# Side-chain changes in a minibinder against UPF0235 protein Rvan_3519

The target is UPF0235 protein Rvan_3519 from Rhodomicrobium.

Target sequence: MRPERTGSGPMDLPATAKPDGVLLHVRLTPKASSARVAGVEAFDGKPVLKAYVTTPPEDGKANAALVVLVASWLGVPKSSVSMAAGQKSRLKTVAVAGKADDLLAKIAICLDVAAKKEGERDG

Starting binder: QPLEPLTIEVDGETYTISNEDVRHVLRSGGYTRLWIVPFRGDTLYFLLARRVDENGRDYIRAAVYIRKQNLLYAIDVNAETGEIADEIRRRYAQ

Predicted complex (target, then binder):
């Protein structure tokens, strides 16, 4: 019997575990038509989460919108999400407090769901 | 130094993690590696992550999450010796 040929080969998540949560690595595009997460891309050979916000590029406004977007995307309290690095860069590191295993699973699920929605539209 | 590949069994299915996958996770600065596998009308998420405990010790966590069952299986492996340090089974509340 032949083995199953379905399933995805490995991908690198734009996330690293810490004792108190995860660090999420994001490429942020401000002044977009909608606030959204658009999956993972390679940027300088590293995985980053593509994220869009509608605010102007001023670091304070775009950073605040990113925190709200990430909290909504993962279904976690906004208070558990903060900027860790990249306050003046489009490459952001966002900290999400919590159990790392739970958060990594949430990230995987959210990315899988987003990919399936994109595939349905290609119909 | 060659190490035995890690294996995890989930409901009679065996999944093998190569030493190359482990080295990749460690070399990449600890980015989590993910496989998404269709599993009998459900979805299996296989996660390979670097884990640091409260005392700063390095482990590799190999975890399997079965989405519709809300079931997690995980093992922690000492990153230097390859010895299994812990084994976790957890069903989340519905």
């Amino acid at each position: 019997m032949r083995p199953e040929r379905t399933g995805s080969g490995p991908m690198d998540l734009p996330a690293t575990a810490k004792p108190d949560g995860v660090l999420l690595h994001v490429r942020l595009t401000p002044k977009a038509s909608s606030a959204r997460v658009a999956g993972v891309e390679a940027f300088d050979g590293k995985p980053v989460l593509k994220a869009y916000v509608t605010t102007p590029p001023e670091d304070g406004k775009a950073n605040a919108a990113l925190v709200v977007l990430v909290a909504s995307w993962l279904g976690v309290p906004k208070s558990s999400v903060s900027m860790a690095a990249g306050q003046k860069s489009r490459l952001k590191t966002v900290a999400v407090a919590g159990k790392a295993d739970d958060l990594l699973a949430k990230i995987a699920i959210c990315l899988d769901v987003a990919a399936k929605k994109e595939g349905e539209r290609d119909g | 130094q060659p190490l035995e590949p890690l294996t995890i069994e989930v409901d009679g299915e065996t999944y093998t993690i190569s030493n190359e996958d482990v080295r990749h996770v460690l070399r990449s600065g600890g980015y989590t590696r993910l496989w998404i596998v269709p599993f009998r009308g459900d979805t299996l998420y296989f996660l390979l992550a670097r884990r640091v405990d409260e005392n700063g010790r390095d482990y590799i966590r190999a975890a399997v999450y079965i989405r519709k069952q809300n079931l997690l299986y995980a093992i922690d492996v000492n990153a230097e010796t390859g010895e299994i340090a812990d084994e976790i089974r957890r069903r989340y509340a519905q």

All structures here are modeled, so every effect on binding is a prediction rather than a measurement.

## 1. R33E/P38L

R33E/P38L has far lower predicted affinity than the start. In the binder's third strand, R33 lies against target P10 and forms a salt bridge with target D12, while P38 touches target T6. Neither replacement keeps a steady contact, and the binder docks differently. Glutamate may be repelled by D12, though the proline change could also contribute.

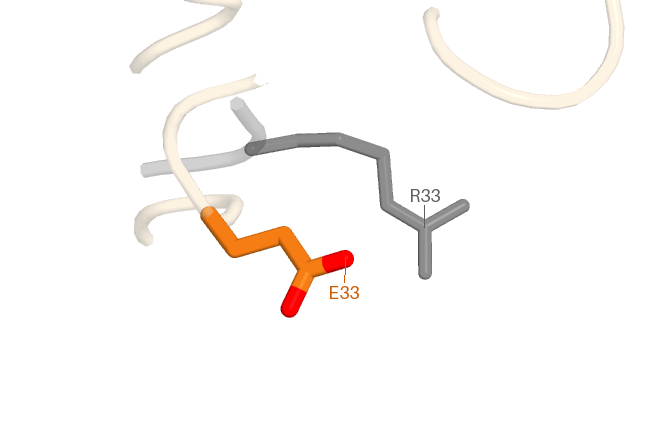
R33E, with the old binder laid onto the new pose, the old side chain gray and the new one orange; target residues, blue in other close-ups, are too distant to draw. Dashes in these pictures mark polar contacts in a single prediction; the discussion ignores those that don't recur across predictions.

## 2. Y31W/W35M

Y31W/W35M leaves predicted affinity about unchanged. In a binder loop, W31 keeps tyrosine's contacts with target T16, H25 and P47, trading P14 for K46. Binder M35 holds target P10 but loses G9, and binder I36 loses its backbone hydrogen bond to target S8. Both sites seem to tolerate another bulky side chain, but the start remains the running best.

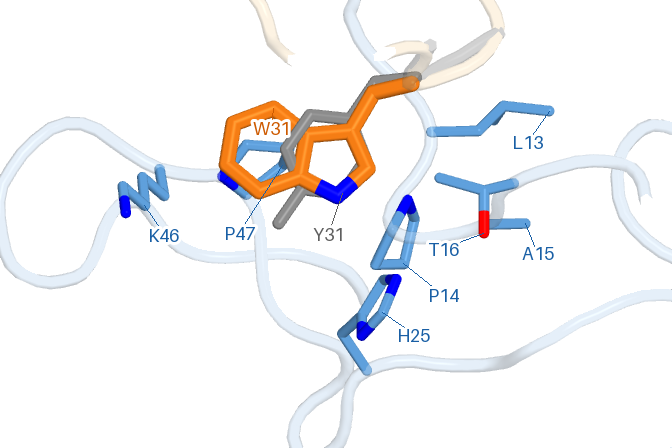
Y31W beside target P14, T16, H25, K46 and P47.

## 3. W35L/I36N/Y45N

W35L/I36N/Y45N is computed to be strongly unfavorable. Originally, binder W35 covers target G9 and P10, I36 touches target D112, and Y45 rests on target helix residues A108 and I109 while hydrogen bonding to D112. The variant cannot be placed reliably, perhaps because so much nonpolar surface disappears at once.

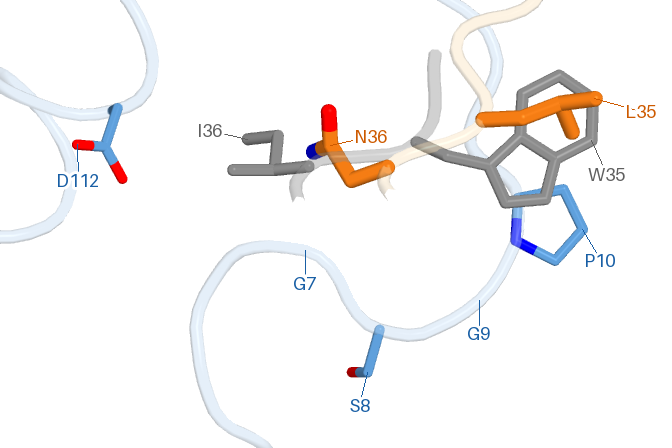
W35L and I36N near target S8, G9, P10 and D112.

## 4. Y45N/R67W/R90K

With Y45N/R67W/R90K, predicted affinity is again far lower. In the start, binder R67 touches target I109, and R90 sits near target K99, a like charge that lysine would not relieve. No dependable binding mode emerges. Y45N is shared with the previous variant, which casts suspicion on losing that fourth-strand ring without isolating it.

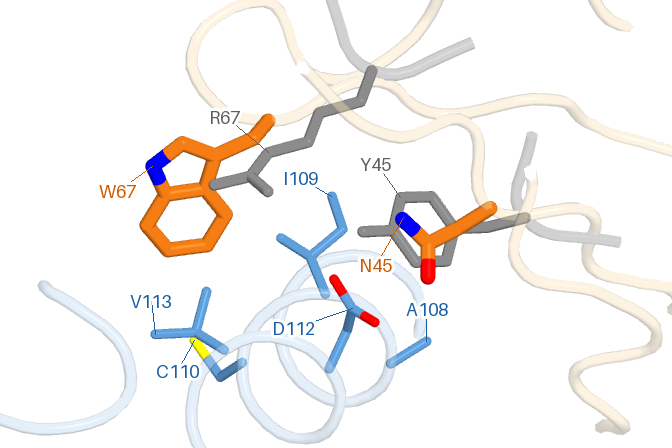
Y45N and R67W with target A108, I109 and D112.

## 5. Y31H/I36H/R61K

Y31H/I36H/R61K is computed to be very unfavorable. The changes affect three sites on the target: the P14/H25/P47 patch under binder Y31, D112 beside I36, and D101, which pairs with R61. The new complex is too uncertain to show which matters most.

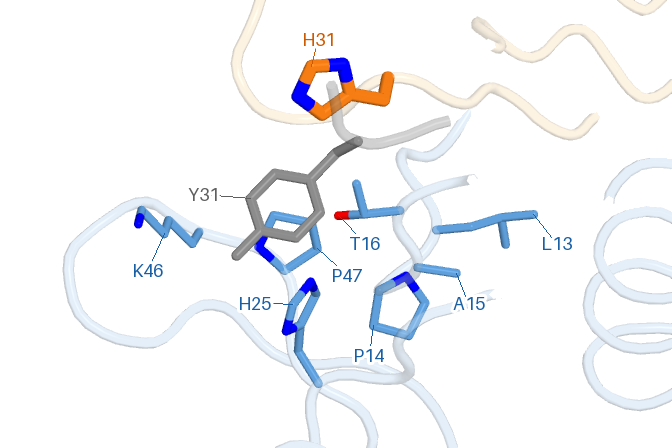
Y31H among target P14, T16, H25 and P47.

## 6. R33A/T43S

Predicted affinity is much lower for R33A/T43S, which has no reliable docking position. Binder T43 only grazes target D112, so the likelier cause is shortening R33. Alanine has neither the charge to pair with target D12 nor much surface to lay on P10.

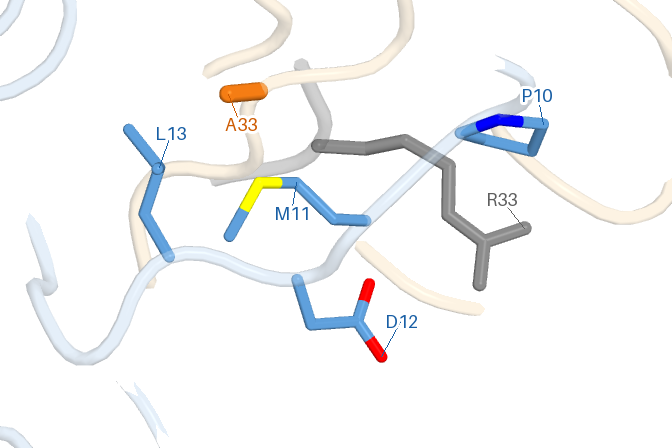
R33A, with the variant laid onto the earlier design's pose, near target P10, M11, D12 and L13.

## 7. I36N/R67Y

I36N/R67Y is computed to be highly unfavorable. Binder N36 hydrogen bonds to target T6 and D112, and Y67 keeps arginine's contact with target I109. However, the binder shifts: the backbone bond to target L13 passes from binder T32 to Y31, and R33 loses target P10 and D12. The new hydrogen bonds apparently do not make up for the disturbed strand pairing.

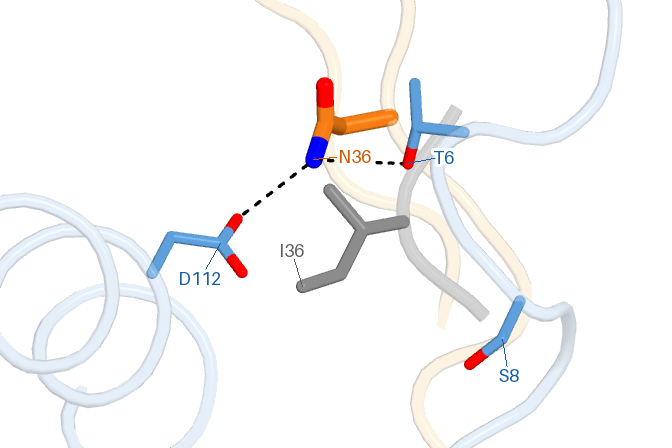
I36N with target T6, S8 and D112.

## 8. R33I/Y45H

R33I/Y45H gives far lower predicted affinity, so the start is still the running best. Isoleucine cannot pair with target D12 as arginine does, and histidine offers target A108 and I109 a smaller, more polar ring than tyrosine. Either could matter, but the variant has no trustworthy placement to check.

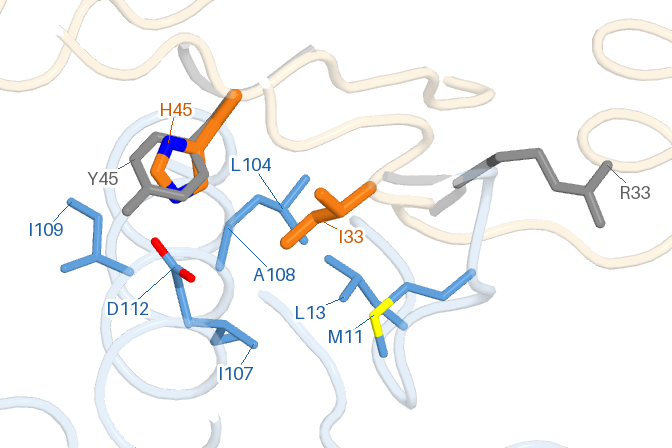
R33I and Y45H, with the variant laid onto the earlier design's pose, near target M11, L13, A108, I109 and D112.

## 9. I36K/A63R

I36K/A63R has higher predicted affinity and becomes the running best. Binder K36 adds a salt bridge to the contact isoleucine makes with target D112. In the fifth strand, R63 reaches target D101 for another salt bridge, where alanine has no steady partner.

The binder also shifts, bringing its R51 to target D101 and its Q69 to target D102 and K106, while losing contacts from W35 to target G9 and Y65 to target I109. Matching the acidic residues of the target helix plausibly explains the gain, although neither change is tested alone.

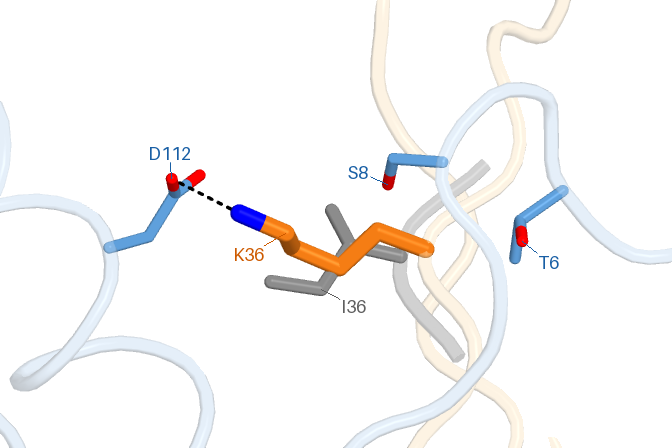
I36K with target T6, S8 and D112.

## 10. W35F/K36P/Q69K

W35F/K36P/Q69K is computed to be roughly neutral and is not kept. Binder F35 still covers target P10. P36 gives up the salt bridge but nestles against target S8, G9 and D112. K69 loses glutamine's hydrogen bonds and puts a positive charge near target K106. New contacts, including binder T43 to target K116 and L47 to target A108, may compensate. The charge at 36 thus appears dispensable in this setting.

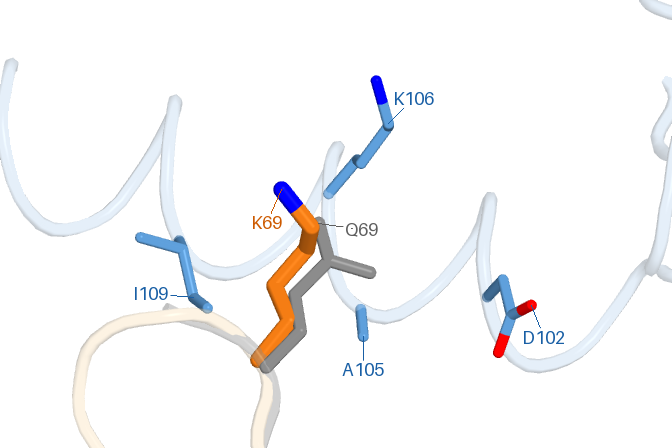
Q69K beside target D102, A105, K106 and I109.

## 11. R33W/K68R

Predicted affinity holds about level with R33W/K68R, and the running best stands. Binder W33 keeps the contact with target P10 but loses the D12 salt bridge, while R68 only brushes target I109. The salt bridge is therefore not essential here. Covering P10 may be what glutamate, alanine and isoleucine lack, though those variants also have a different background and other changes.

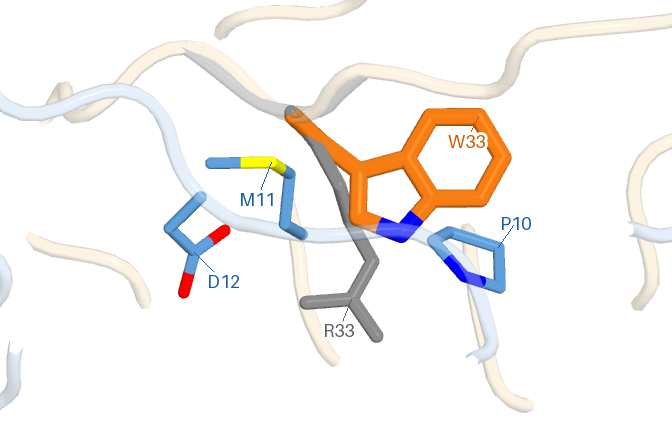
R33W next to target P10, M11 and D12.

## 12. Y15Q/R61M/Y65F

Y15Q/R61M/Y65F is computed to be strongly unfavorable. Binder Q15 loses tyrosine's contact with target P3, and M61 touches target D101 without arginine's salt bridge. F65 keeps target A105 and adds I109, but binder Q69 lets go of target D102 and K106. Lost charge pairing is one plausible cause among several.

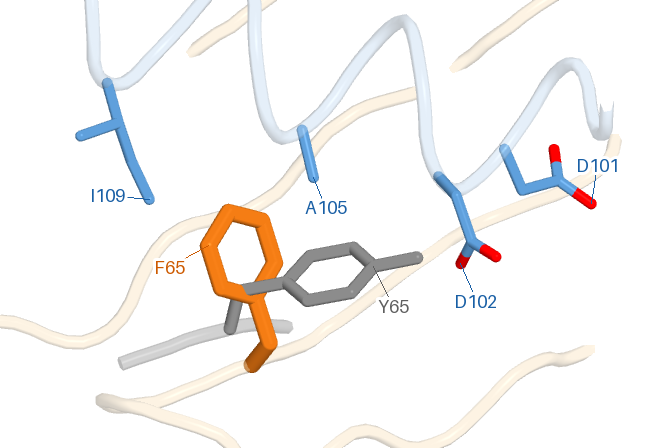
Y65F with target D101, D102, A105 and I109.

## 13. A49F/R63K

A49F/R63K is computed to be favorable, and both changes carry forward. In the binder's fourth strand, alanine hardly reaches target L104, whereas phenylalanine lies against both L104 and D101. K63 preserves the salt bridge to D101. Elsewhere, binder T14 pairs with the backbone of target M1, and W35 gains target P3 and E4. Better filling at 49 seems the likelier contributor, but it is not isolated.

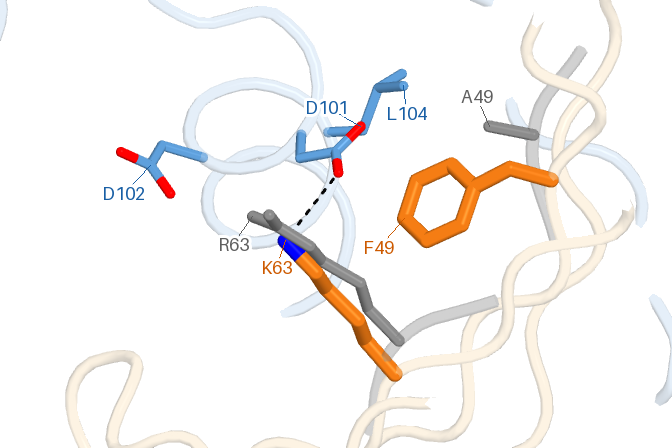
R63K and A49F with target D101, D102 and L104.

## 14. K36A/R40N/Q69R

For K36A/R40N/Q69R, predicted affinity is lower. Binder A36 loses both the salt bridge to target D112 and the backbone bond to S8. R69 gives up glutamine's hydrogen bond to target D102 and approaches the like charge of K106. Position 40 has no steady contact either way. Unlike the earlier proline, alanine supplies no substitute packing, which may explain the difference, along with lost contacts to target M1, E4 and G9.

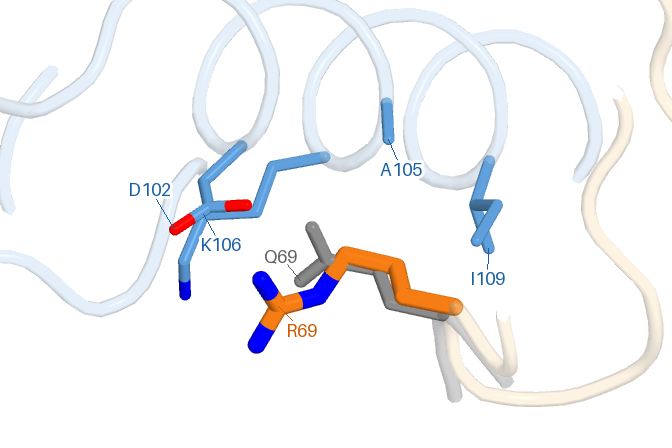
Q69R beside target D102, A105, K106 and I109.

## 15. R51Y/K63R/I66D

Predicted affinity is higher with R51Y/K63R/I66D, the new running best. Binder Y51 trades a salt bridge with target D101 for contact with target P19, R63 maintains its own bridge to D101, and D66 only skims target I109. Binder F49 also gains target A17, and T32 adds a hydrogen bond to the backbone of target A15. With binder R61 and R63 already serving D101, a ring against proline may be worth more than another positive charge, although the three changes cannot be separated.

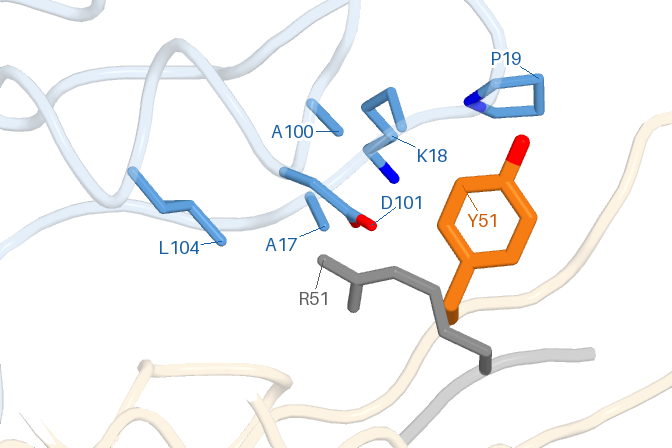
R51Y near target A17, K18, P19 and D101.

## 16. I17R/G29A/R50Q

I17R/G29A/R50Q is computed to be unfavorable and is dropped. Binder positions 17 and 29 lose faint contacts with target P3 and T16, respectively, while 50 stays marginal at target A17. The cost may be indirect: binder Y15 leaves target P3, and binder T16 and T32 lose hydrogen bonds to the target backbone at M1 and A15.

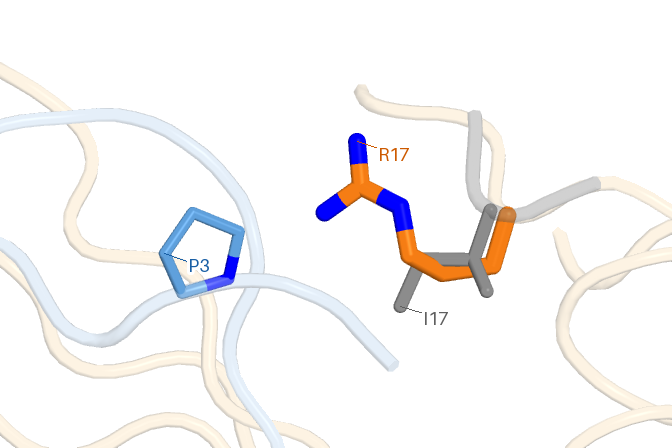
I17R with target P3.

## The overall best design

Variant 15 is the best, with far higher predicted affinity than the start. It carries I36K/A49F/R51Y/A63R/I66D.

Final binder: QPLEPLTIEVDGETYTISNEDVRHVLRSGGYTRLWKVPFRGDTLYFLLFRYVDENGRDYIRARVYDRKQNLLYAIDVNAETGEIADEIRRRYAQ

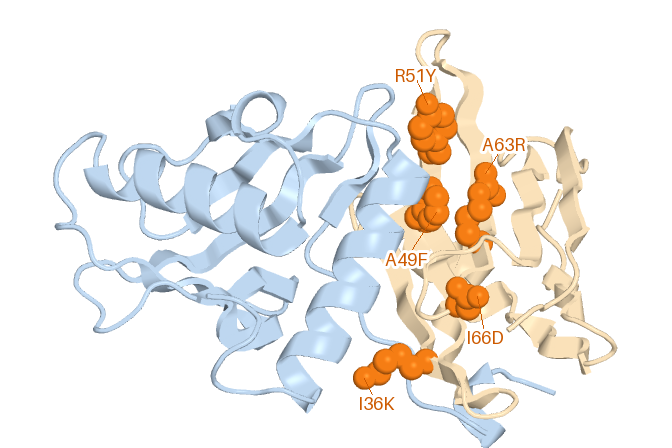
The final complex, with the target pale blue, the binder pale orange and side chains that differ from the start as orange spheres.

## What this target wants

The predictions favor a binder strand, residues 32 to 36, that pairs with the target backbone at S8, M11, L13 and A15. Large side chains at binder 33 and 35 cover target P10, and an aromatic at 31 meets target H25 and P47.

Along the target helix, they favor positive charges around a nonpolar center: binder R61 and arginine or lysine at 63 for target D101, and K36 for target D112, although proline is tolerated there in one combination. Between these, binder Y45 covers target A108 and I109, and F49 covers target L104, with Y51 extending to target P19.

The predictions disfavor variants with small or acidic residues at binder 33, smaller polar residues at 45, no charge at 61, or alanine, asparagine or histidine at 36. They also suggest avoiding peripheral changes that loosen the backbone pairing. Each of these preferences is inferred from changes made in combination.